# Minibinder variants against YcgL domain-containing protein HKN58_04085

Target sequence: MNAFKTPVSCSVYRSPRRDFTYLYVPADTDFDDLPKALLDAFGTPEFVLSVELTAERELAQEDARTVLQNIAAQGYHLQMPPGEDQGDLL

Starting binder sequence: SEEEEIFEVMYEILKGFSKEEREKIKKIAEEMLEKGENISILKFAYKVLKEVGKSSETQKLYGIANFVPPKNPKEVLKEFLKLLKKLQ

Folding the sequences together gives this model.
Amino acid sequence: MNAFKTPVSCSVYRSPRRDFTYLYVPADTDFDDLPKALLDAFGTPEFVLSVELTAERELAQEDARTVLQNIAAQGYHLQMPPGEDQGDLL
Amino acid sequence: SEEEEIFEVMYEILKGFSKEEREKIKKIAEEMLEKGENISILKFAYKVLKEVGKSSETQKLYGIANFVPPKNPKEVLKEFLKLLKKLQ
């Protein structure tokens, strides 16, 4: 079955430590299950919004399919800015 | 709907700014609409960051720009301006 046909309820958080950096997780995510190195670099998540994602949802900066594929593969999607400070986030 | 979801979130973010900050944001939206060239919600959010300053609220505003449908950015900006006027 196509897992991307059913909307995924996501929570989106901003990083207090890295400008313009956002974390997408399923709404039911236990943050203890996320990689420790990710959370150390990201800092305390600041909630931005809840959103329902399907593969067909048009996003301004991202492909929703990529977001959903990353969530399926690793439990999260990390959006980094296209700008000058990306070299500081690894 | 997805659009209503975004406008509700934007309204809550706009409430987080001071009255003085919202006046700056309103002026930015008005100037972009008046000039009318190359409007995008990302550009609007970036201008807000530059003129209002980097904060949790301005970065949240930038973050939701990703979820605004790419078509009709002028109409979306007009709706944001209506929200700002509602908060006066």
């Amino acid at each position: 079955m196509n897992a991307f046909k059913t909307p995924v309820s996501c929570s989106v958080y901003r990083s207090p430590r890295r400008d313009f950096t956002y974390l997408y997780v399923p709404a039911d995510t236990d943050f203890d299950d996320l990689p420790k190195a990710l959370l150390d670099a990201f800092g305390t998540p600041e909630f931005v919004l809840s959103v329902e994602l399907t593969a067909e949802r048009e996003l301004a900066q991202e492909d929703a399919r990529t977001v959903l594929q990353n969530i399926a593969a690793q439990g999260y999607h990390l959006q980094m800015p296209p700008g000058e400070d990306q070299g500081d986030l690894l | 709907s997805e659009e209503e979801e975004i406008f509700e979130v934007m309204y809550e973010i706009l409430k987080g700014f001071s009255k003085e900050e919202r006046e700056k944001i309103k002026k930015i939206a008005e100037e972009m609409l008046e000039k009318g060239e190359n409007i995008s919600i990302l550009k609007f959010a970036y201008k807000v960051l530059k003129e209002v300053g980097k904060s949790s609220e301005t970065q949240k505003l930038y973050g939701i720009a990703n979820f605004v449908p790419p078509k009709n950015p002028k109409e979306v900006l007009k709706e944001f301006l209506k929200l700002l006027k509602k908060l006066q």

All structures and binding effects here are computed predictions, which only experiments could confirm.

## Binder helix 4 and the surface around target Tyr24

The first variant carried Phe67Tyr, changing a binder ring that lay against target Val12, Tyr24, Leu49, Val51 and Leu59. It ranked lower than the start, which remained the working design. No reliable bound structure emerged. In this sequence context, the added hydroxyl may have been hard to fit into a largely nonpolar patch.

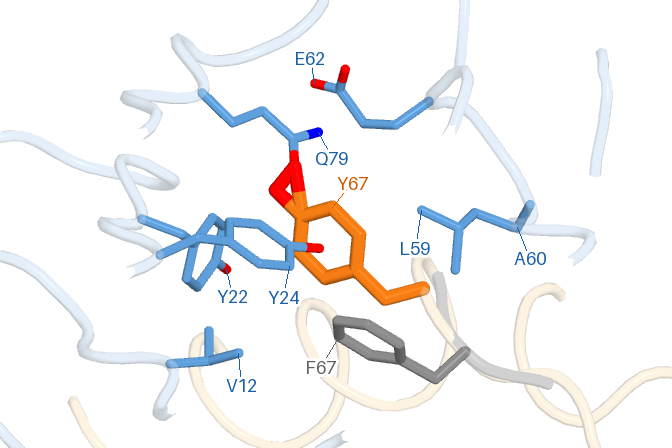
Phe67Tyr near target Val12, Tyr24 and Leu59, with the old side chain gray, the new one orange and target residues blue. In every panel, a dashed line is a polar contact in that particular model; a bond that most other predictions lack is treated as absent in the text.

Ser56Asp was paired with Asn66Ser. Binder Ser56 had hydrogen-bonded to target Glu46, and binder Asn66 to target Tyr24 and the backbone of Ala60, Gln61 and Glu62. Computed binding went down, and the binder's placement was uncertain. Aspartate might have repelled Glu46, or serine might have fallen short of asparagine's partners.

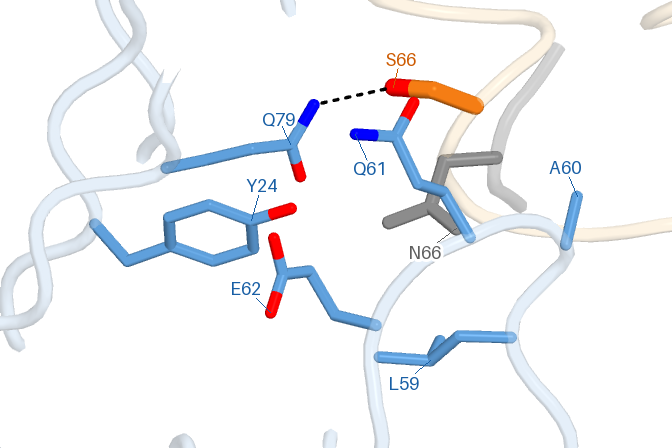
Asn66Ser beside target Tyr24, Ala60, Gln61 and Glu62.

Ile64Val and Asn66Gln changed an isoleucine resting on target Leu49 and that same hydrogen-bonding asparagine. This variant ranked higher and became the working design. Val64 only grazed target Val48 and Leu49. Gln66 kept the backbone bond to target Ala60, lay against Gln61 and bonded to Gln79 instead of Tyr24. Its longer reach may have helped, but neither mutation was tested alone.

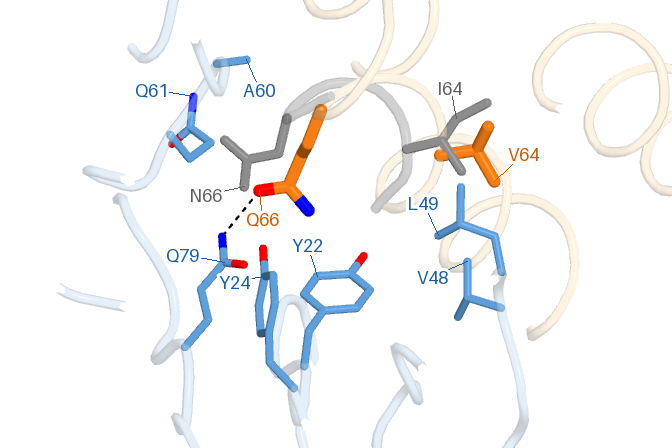
Asn66Gln and Ile64Val with target Val48, Leu49, Ala60, Gln61 and Gln79.

## The faces toward target Phe20, Gln61 and Val51

Leu49Ala shortened a side chain on binder helix 3 that touched target Phe20. Computed binding went up sharply, and the mutation joined the working design. Ala49 still met that ring, as binder Lys54 now did, while binder Tyr46 reached target Pro82 and binder Lys60 regained target Val48. The smaller side chain probably let its neighbors settle more closely against the target.

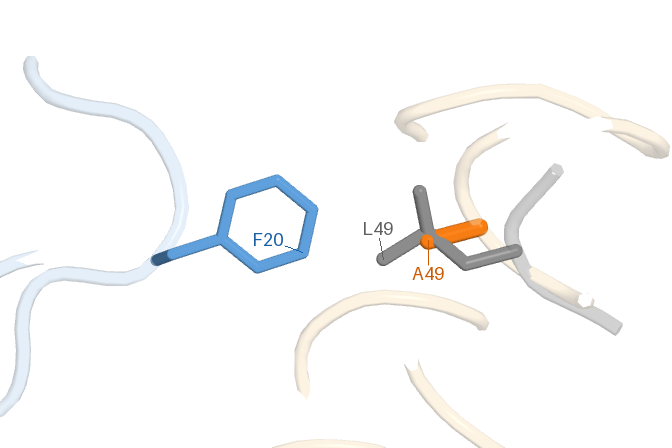
Binder Leu49Ala next to target Phe20.

Leu42Gln came with Tyr62Leu. Binder Leu42 had touched target Ala60 and Gln61, while binder Tyr62 had contacted target Phe20, Tyr22 and Pro82 and hydrogen-bonded to Gln61. The pair ranked lower and was dropped. Gln42 stayed on Ala60 and bonded to Gln61, but Leu62 retained only Phe20. Losing the broad aromatic side chain was a plausible cost.

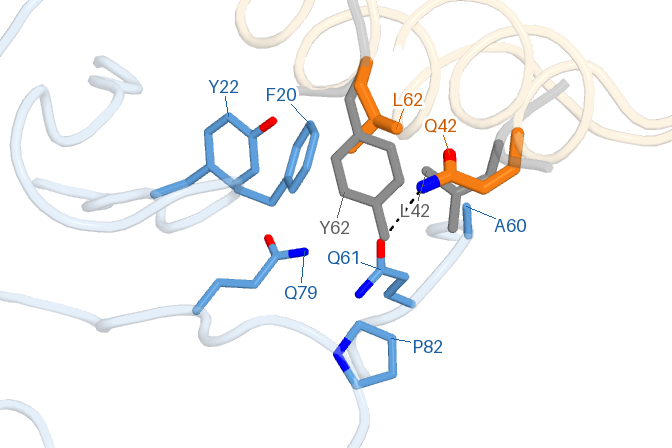
Tyr62Leu and Leu42Gln among target Phe20, Tyr22, Gln61 and Pro82.

Phe67Leu and Pro70Ala replaced the binder ring in the nonpolar patch and a proline lying on target Glu58. Computed binding fell, so neither was kept. Leu67 touched target Leu49 and Val51 and made a backbone hydrogen bond to Arg57, but missed Val12, Tyr24 and Leu59. Ala70 scarcely reached Glu58. Both smaller side chains may have left target surface uncovered.

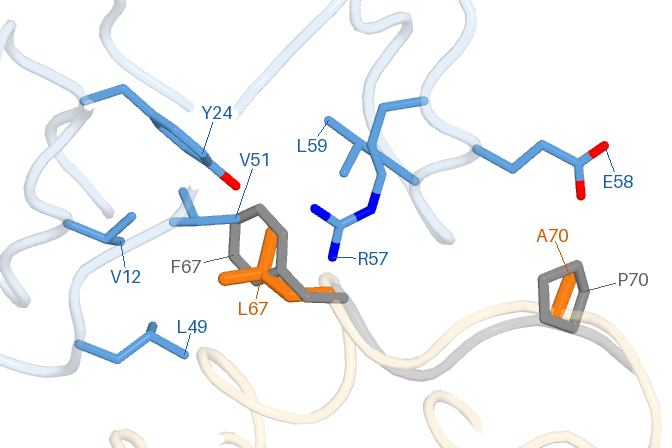
Phe67Leu and Pro70Ala with target Tyr24, Leu49, Val51 and Glu58.

Leu42Glu and Lys54Pro altered the leucine beside target Ala60 and Gln61 and a loop lysine that formed a salt bridge with target Asp19 and touched Phe20. The variant ranked below the working design. Glu42 kept only Ala60, and Pro54 touched Asp19 and Phe20 without a charge pair. The new charge at binder position 42 or a stiffer loop could have been responsible.

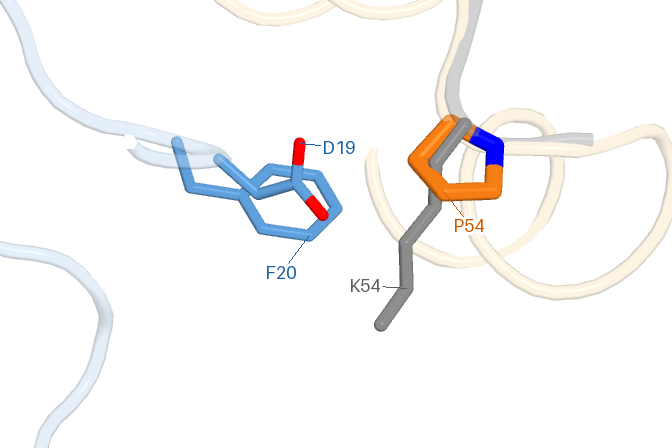
Lys54Pro beside target Asp19 and Phe20.

Lys54Ser changed the same lysine, and Tyr62Met the tyrosine spanning target Phe20, Tyr22 and Pro82. Computed binding went down steeply, and both were discarded. Each new residue touched only target Phe20, and binder Tyr46 lost its hold on Phe20 and Pro82. Removing the ring may have loosened this whole aromatic cluster, though the salt bridge disappeared at the same time.

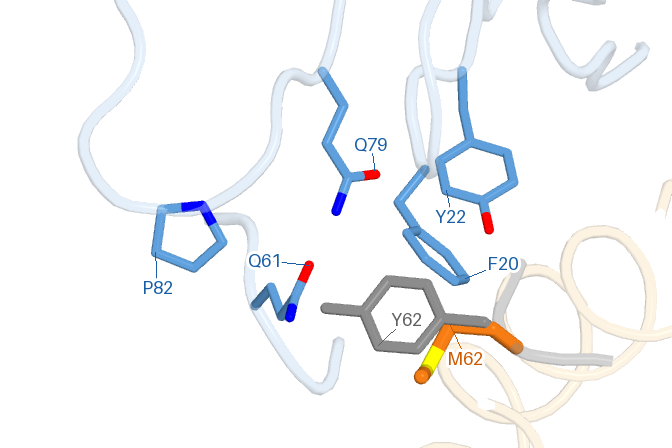
Tyr62Met with target Phe20, Tyr22, Gln61 and Pro82.

Leu42Arg, at the contact with target Ala60 and Gln61, was combined with Lys82Glu, at a binder position with no lasting target contact. This ranked lower and was set aside. Arg42 kept only Ala60, Glu82 stayed off the target, and binder Gln66 lost some of its contacts along target Leu59 to Gln61. The long, charged arginine may have disturbed the fit against that loop.

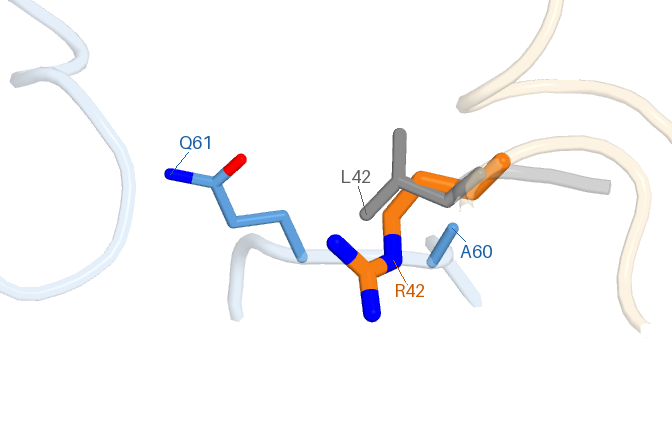
Leu42Arg near target Ala60 and Gln61.

Ala49Leu restored the larger binder residue facing target Phe20, while Phe67Asn replaced the ring in the nonpolar patch. Computed binding dropped, leaving the working design unchanged. Asn67 hydrogen-bonded to target Tyr24 but lost Val12 and Leu59. Binder Leu49 still touched target Phe20, yet binder Tyr46 lost Phe20 and Pro82. Crowding by leucine and a polar amide in greasy surroundings could both have contributed.

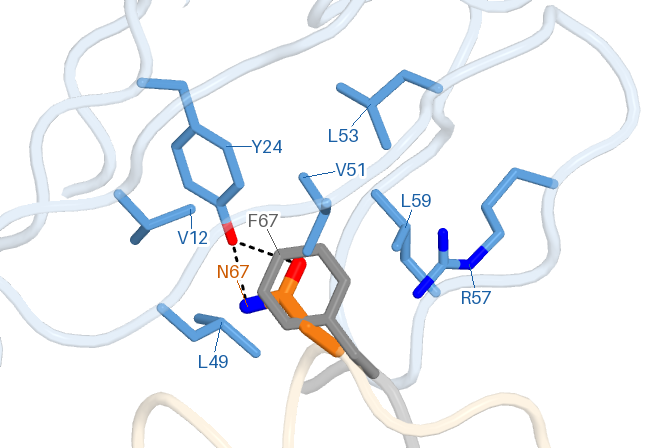
Phe67Asn among target Val12, Tyr24, Leu49, Val51 and Leu59.

## The rim of the interface and positions beyond it

Leu42Ser trimmed the side chain on target Ala60 and Gln61, and Lys78Glu changed a binder lysine with no regular target partner. The rank hardly moved, and the pair was not adopted. Ser42 just brushed Ala60, and Glu78 found no partner. Position 42 apparently tolerated a small residue. Binder Gln66 again lost some loop contacts, so such losses alone did not account for the rankings.

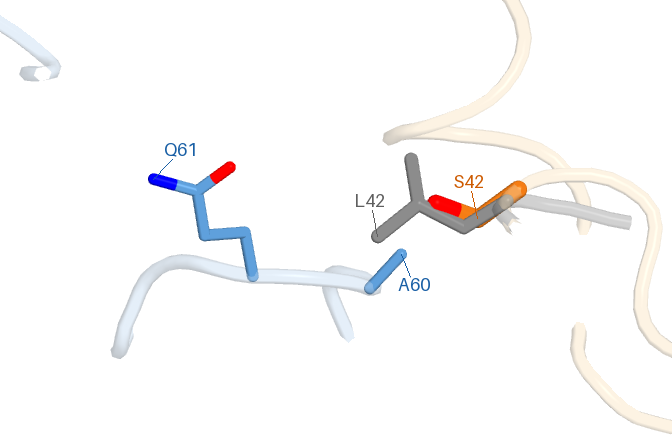
Leu42Ser near target Ala60 and Gln61.

Ile41Phe and Pro73Ser changed residues in binder helices 3 and 5, neither in sustained contact with the target. Computed binding went up, and both entered the working design. The new residues also stayed off the target. Binder Val9 regained target Leu49, binder Pro69 replaced Pro70 against target Glu58, and binder Tyr62 lost target Pro82. The contacts gave no clear explanation, although a shift in the binder's own packing was possible.

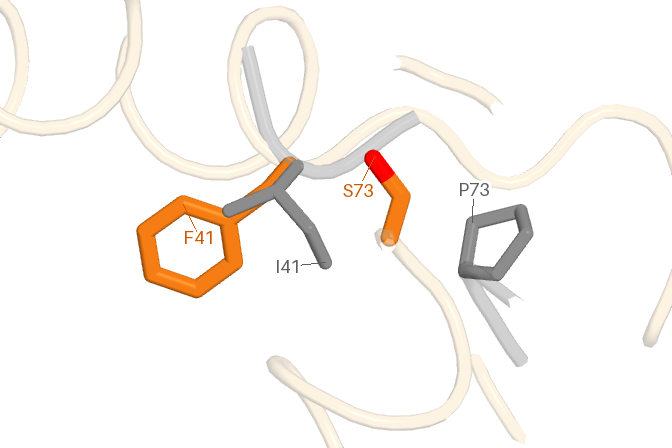
Ile41Phe and Pro73Ser, with no target residue near enough to be drawn.

## Binder helix 4 and its flanking residues

Ala49Thr and Phe67Val changed the alanine on target Phe20 and the ring on target Val12, Tyr24, Leu49, Val51 and Leu59. The variant ranked about level with the working design, which was retained. Thr49 still touched Phe20. Val67 kept target Leu49, Val51 and Leu59, and its backbone bonded to Arg57. A compact nonpolar residue may have covered enough of the patch, or the two mutations may have offset each other.

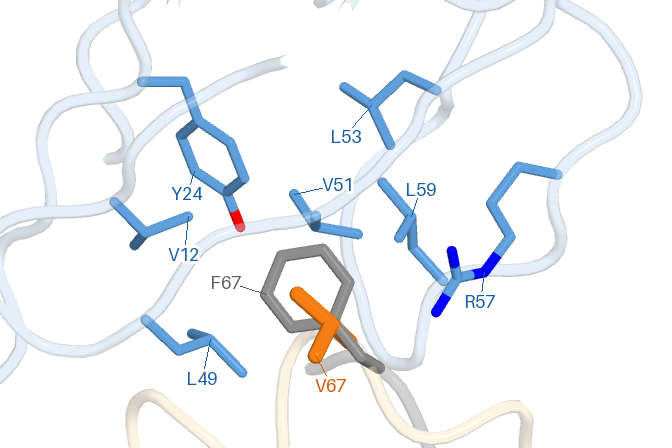
Phe67Val with target Val12, Tyr24, Leu49, Val51 and Leu59.

Phe7Ile, at a binder position without a stable target contact, accompanied Gln66Asn. Binder Gln66 had lain along target Leu59, Gln61 and Glu62 and bonded to the backbone from Ala60 to Glu62. Computed binding was essentially unchanged, and neither was kept. Ile7 stayed off the target, while Asn66 bonded to target Tyr24 and the backbone of Ala60 and Gln61. Either amide seemed able to serve this loop.

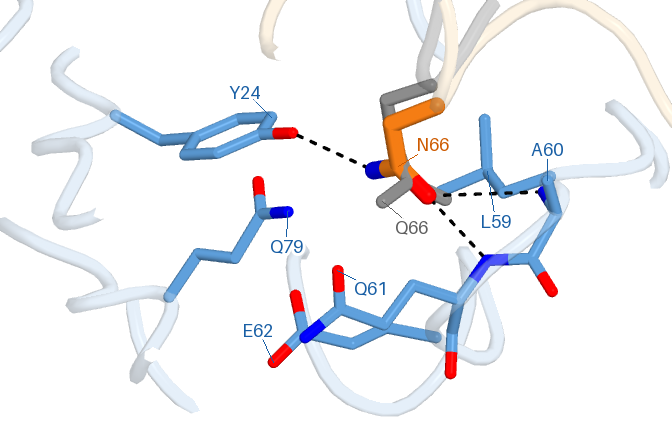
Gln66Asn beside target Tyr24, Ala60, Gln61 and Glu62.

Lys54Glu, on its own, reversed the charge of the binder residue paired with target Asp19. It ranked about the same and was not carried forward. Glu54 sat near the like charge of Asp19 and touched target Phe20, while binder Gln59 regained a hydrogen bond to Asp19. The salt bridge probably contributed little, as is common where water screens charges, or the new contacts made up for it.

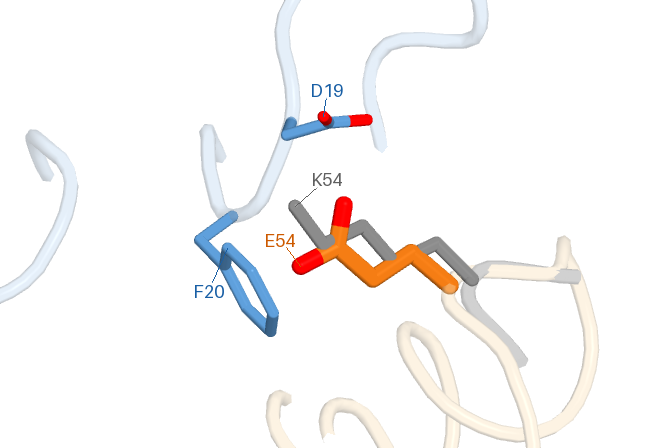
Lys54Glu next to target Asp19 and Phe20.

Gln66Asn was then combined with Pro70Gly, changing the glutamine on the target's Ala60 loop and a proline that only skimmed target Glu58, Leu59 and Ala60. Computed binding held steady, and the working design stood. Asn66 again bonded to target Tyr24, Ala60 and Gln61, and Gly70 had no persistent contact. By this stage the proline appeared to add little.

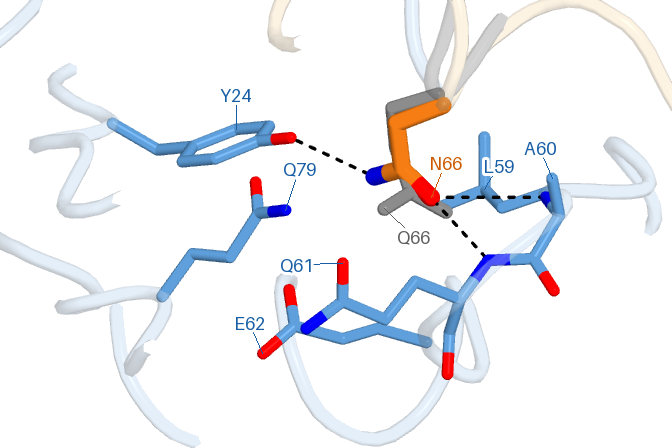
Gln66Asn with target Tyr24, Leu59, Ala60 and Gln61.

Gln66Thr and Phe67Tyr changed the loop-binding glutamine and the adjacent ring in the nonpolar patch. The result was a near tie with the working design, which stayed in place. Thr66 bonded to target Tyr24 and kept the backbone bond to Ala60. Tyr67 left target Val12 and Tyr24, reached Leu53, and hydrogen-bonded to Arg57 and the backbone of Glu52. Finding polar partners may explain why tyrosine was tolerated here but not in the starting design.

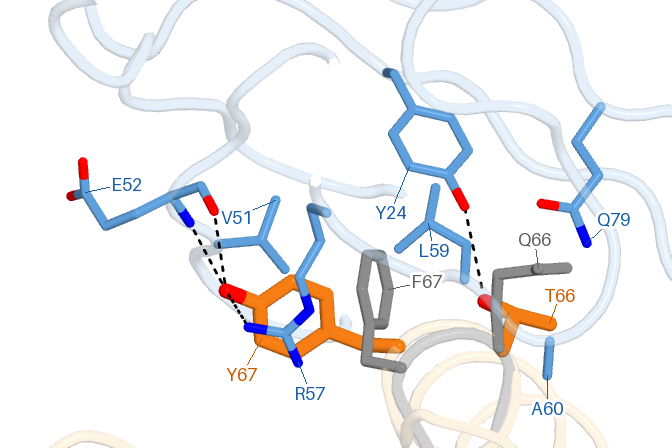
Phe67Tyr and Gln66Thr with target Tyr24, Glu52, Arg57 and Ala60.

Phe67Tyr was also paired with Gln59Arg. While the ring had occupied its usual patch, binder Gln59 had nestled against target Arg14, Asp19 and Phe20, bonding to the Phe20 backbone and, through its own backbone, to Tyr22. The variant ranked far lower and was rejected. No dependable bound structure was obtained. Arginine may have been too long for the site or repelled by target Arg14, but its effect could not be separated from the tyrosine's.

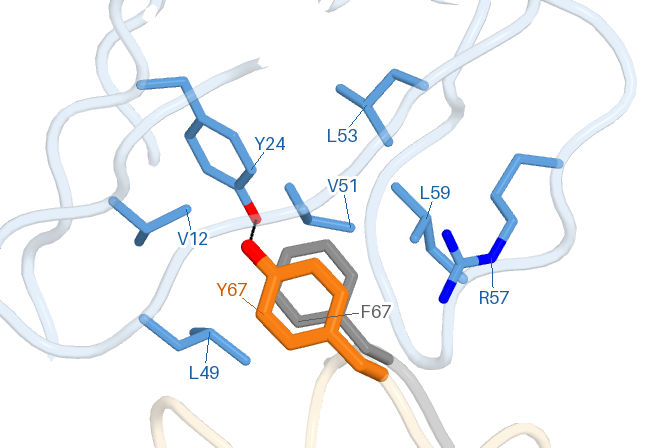
Phe67Tyr among target Val12, Tyr24, Leu49, Val51 and Leu59.

## The whole interface

The best design carried Ile41Phe, Leu49Ala, Ile64Val, Asn66Gln and Pro73Ser. It ranked far higher than the start, and its interface was predicted with confidence.

Final binder sequence: SEEEEIFEVMYEILKGFSKEEREKIKKIAEEMLEKGENISFLKFAYKVAKEVGKSSETQKLYGVAQFVPPKNSKEVLKEFLKLLKKLQ

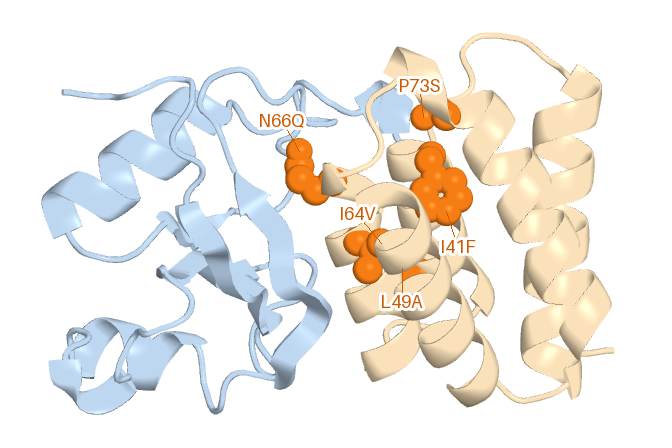
The final complex, with the target pale blue, the binder pale orange and side chains that differ from the start as orange spheres.

The predictions favored an interface carried by binder helix 4. Binder position 67 suited a nonpolar side chain, with phenylalanine covering target Val12, Tyr24, Leu49, Val51 and Leu59; valine and tyrosine held level only alongside another mutation. Binder position 66 suited a hydrogen-bonding residue by the target's Ala60 loop, whether glutamine, asparagine or, in one pairing, threonine. Around target Phe20, the favored binder combined Gln59 and the aromatic Tyr46 and Tyr62 with a small residue at position 49, where alanine gave the clearest predicted gain.

The predictions argued against leucine at binder position 49. With less certainty, because the mutations came in pairs, they also disfavored removing the ring at binder position 62, arginine at 59, leucine or asparagine at 67, and long polar or charged residues at 42. Close packing and backbone hydrogen bonds appeared to matter more than the salt bridge to target Asp19.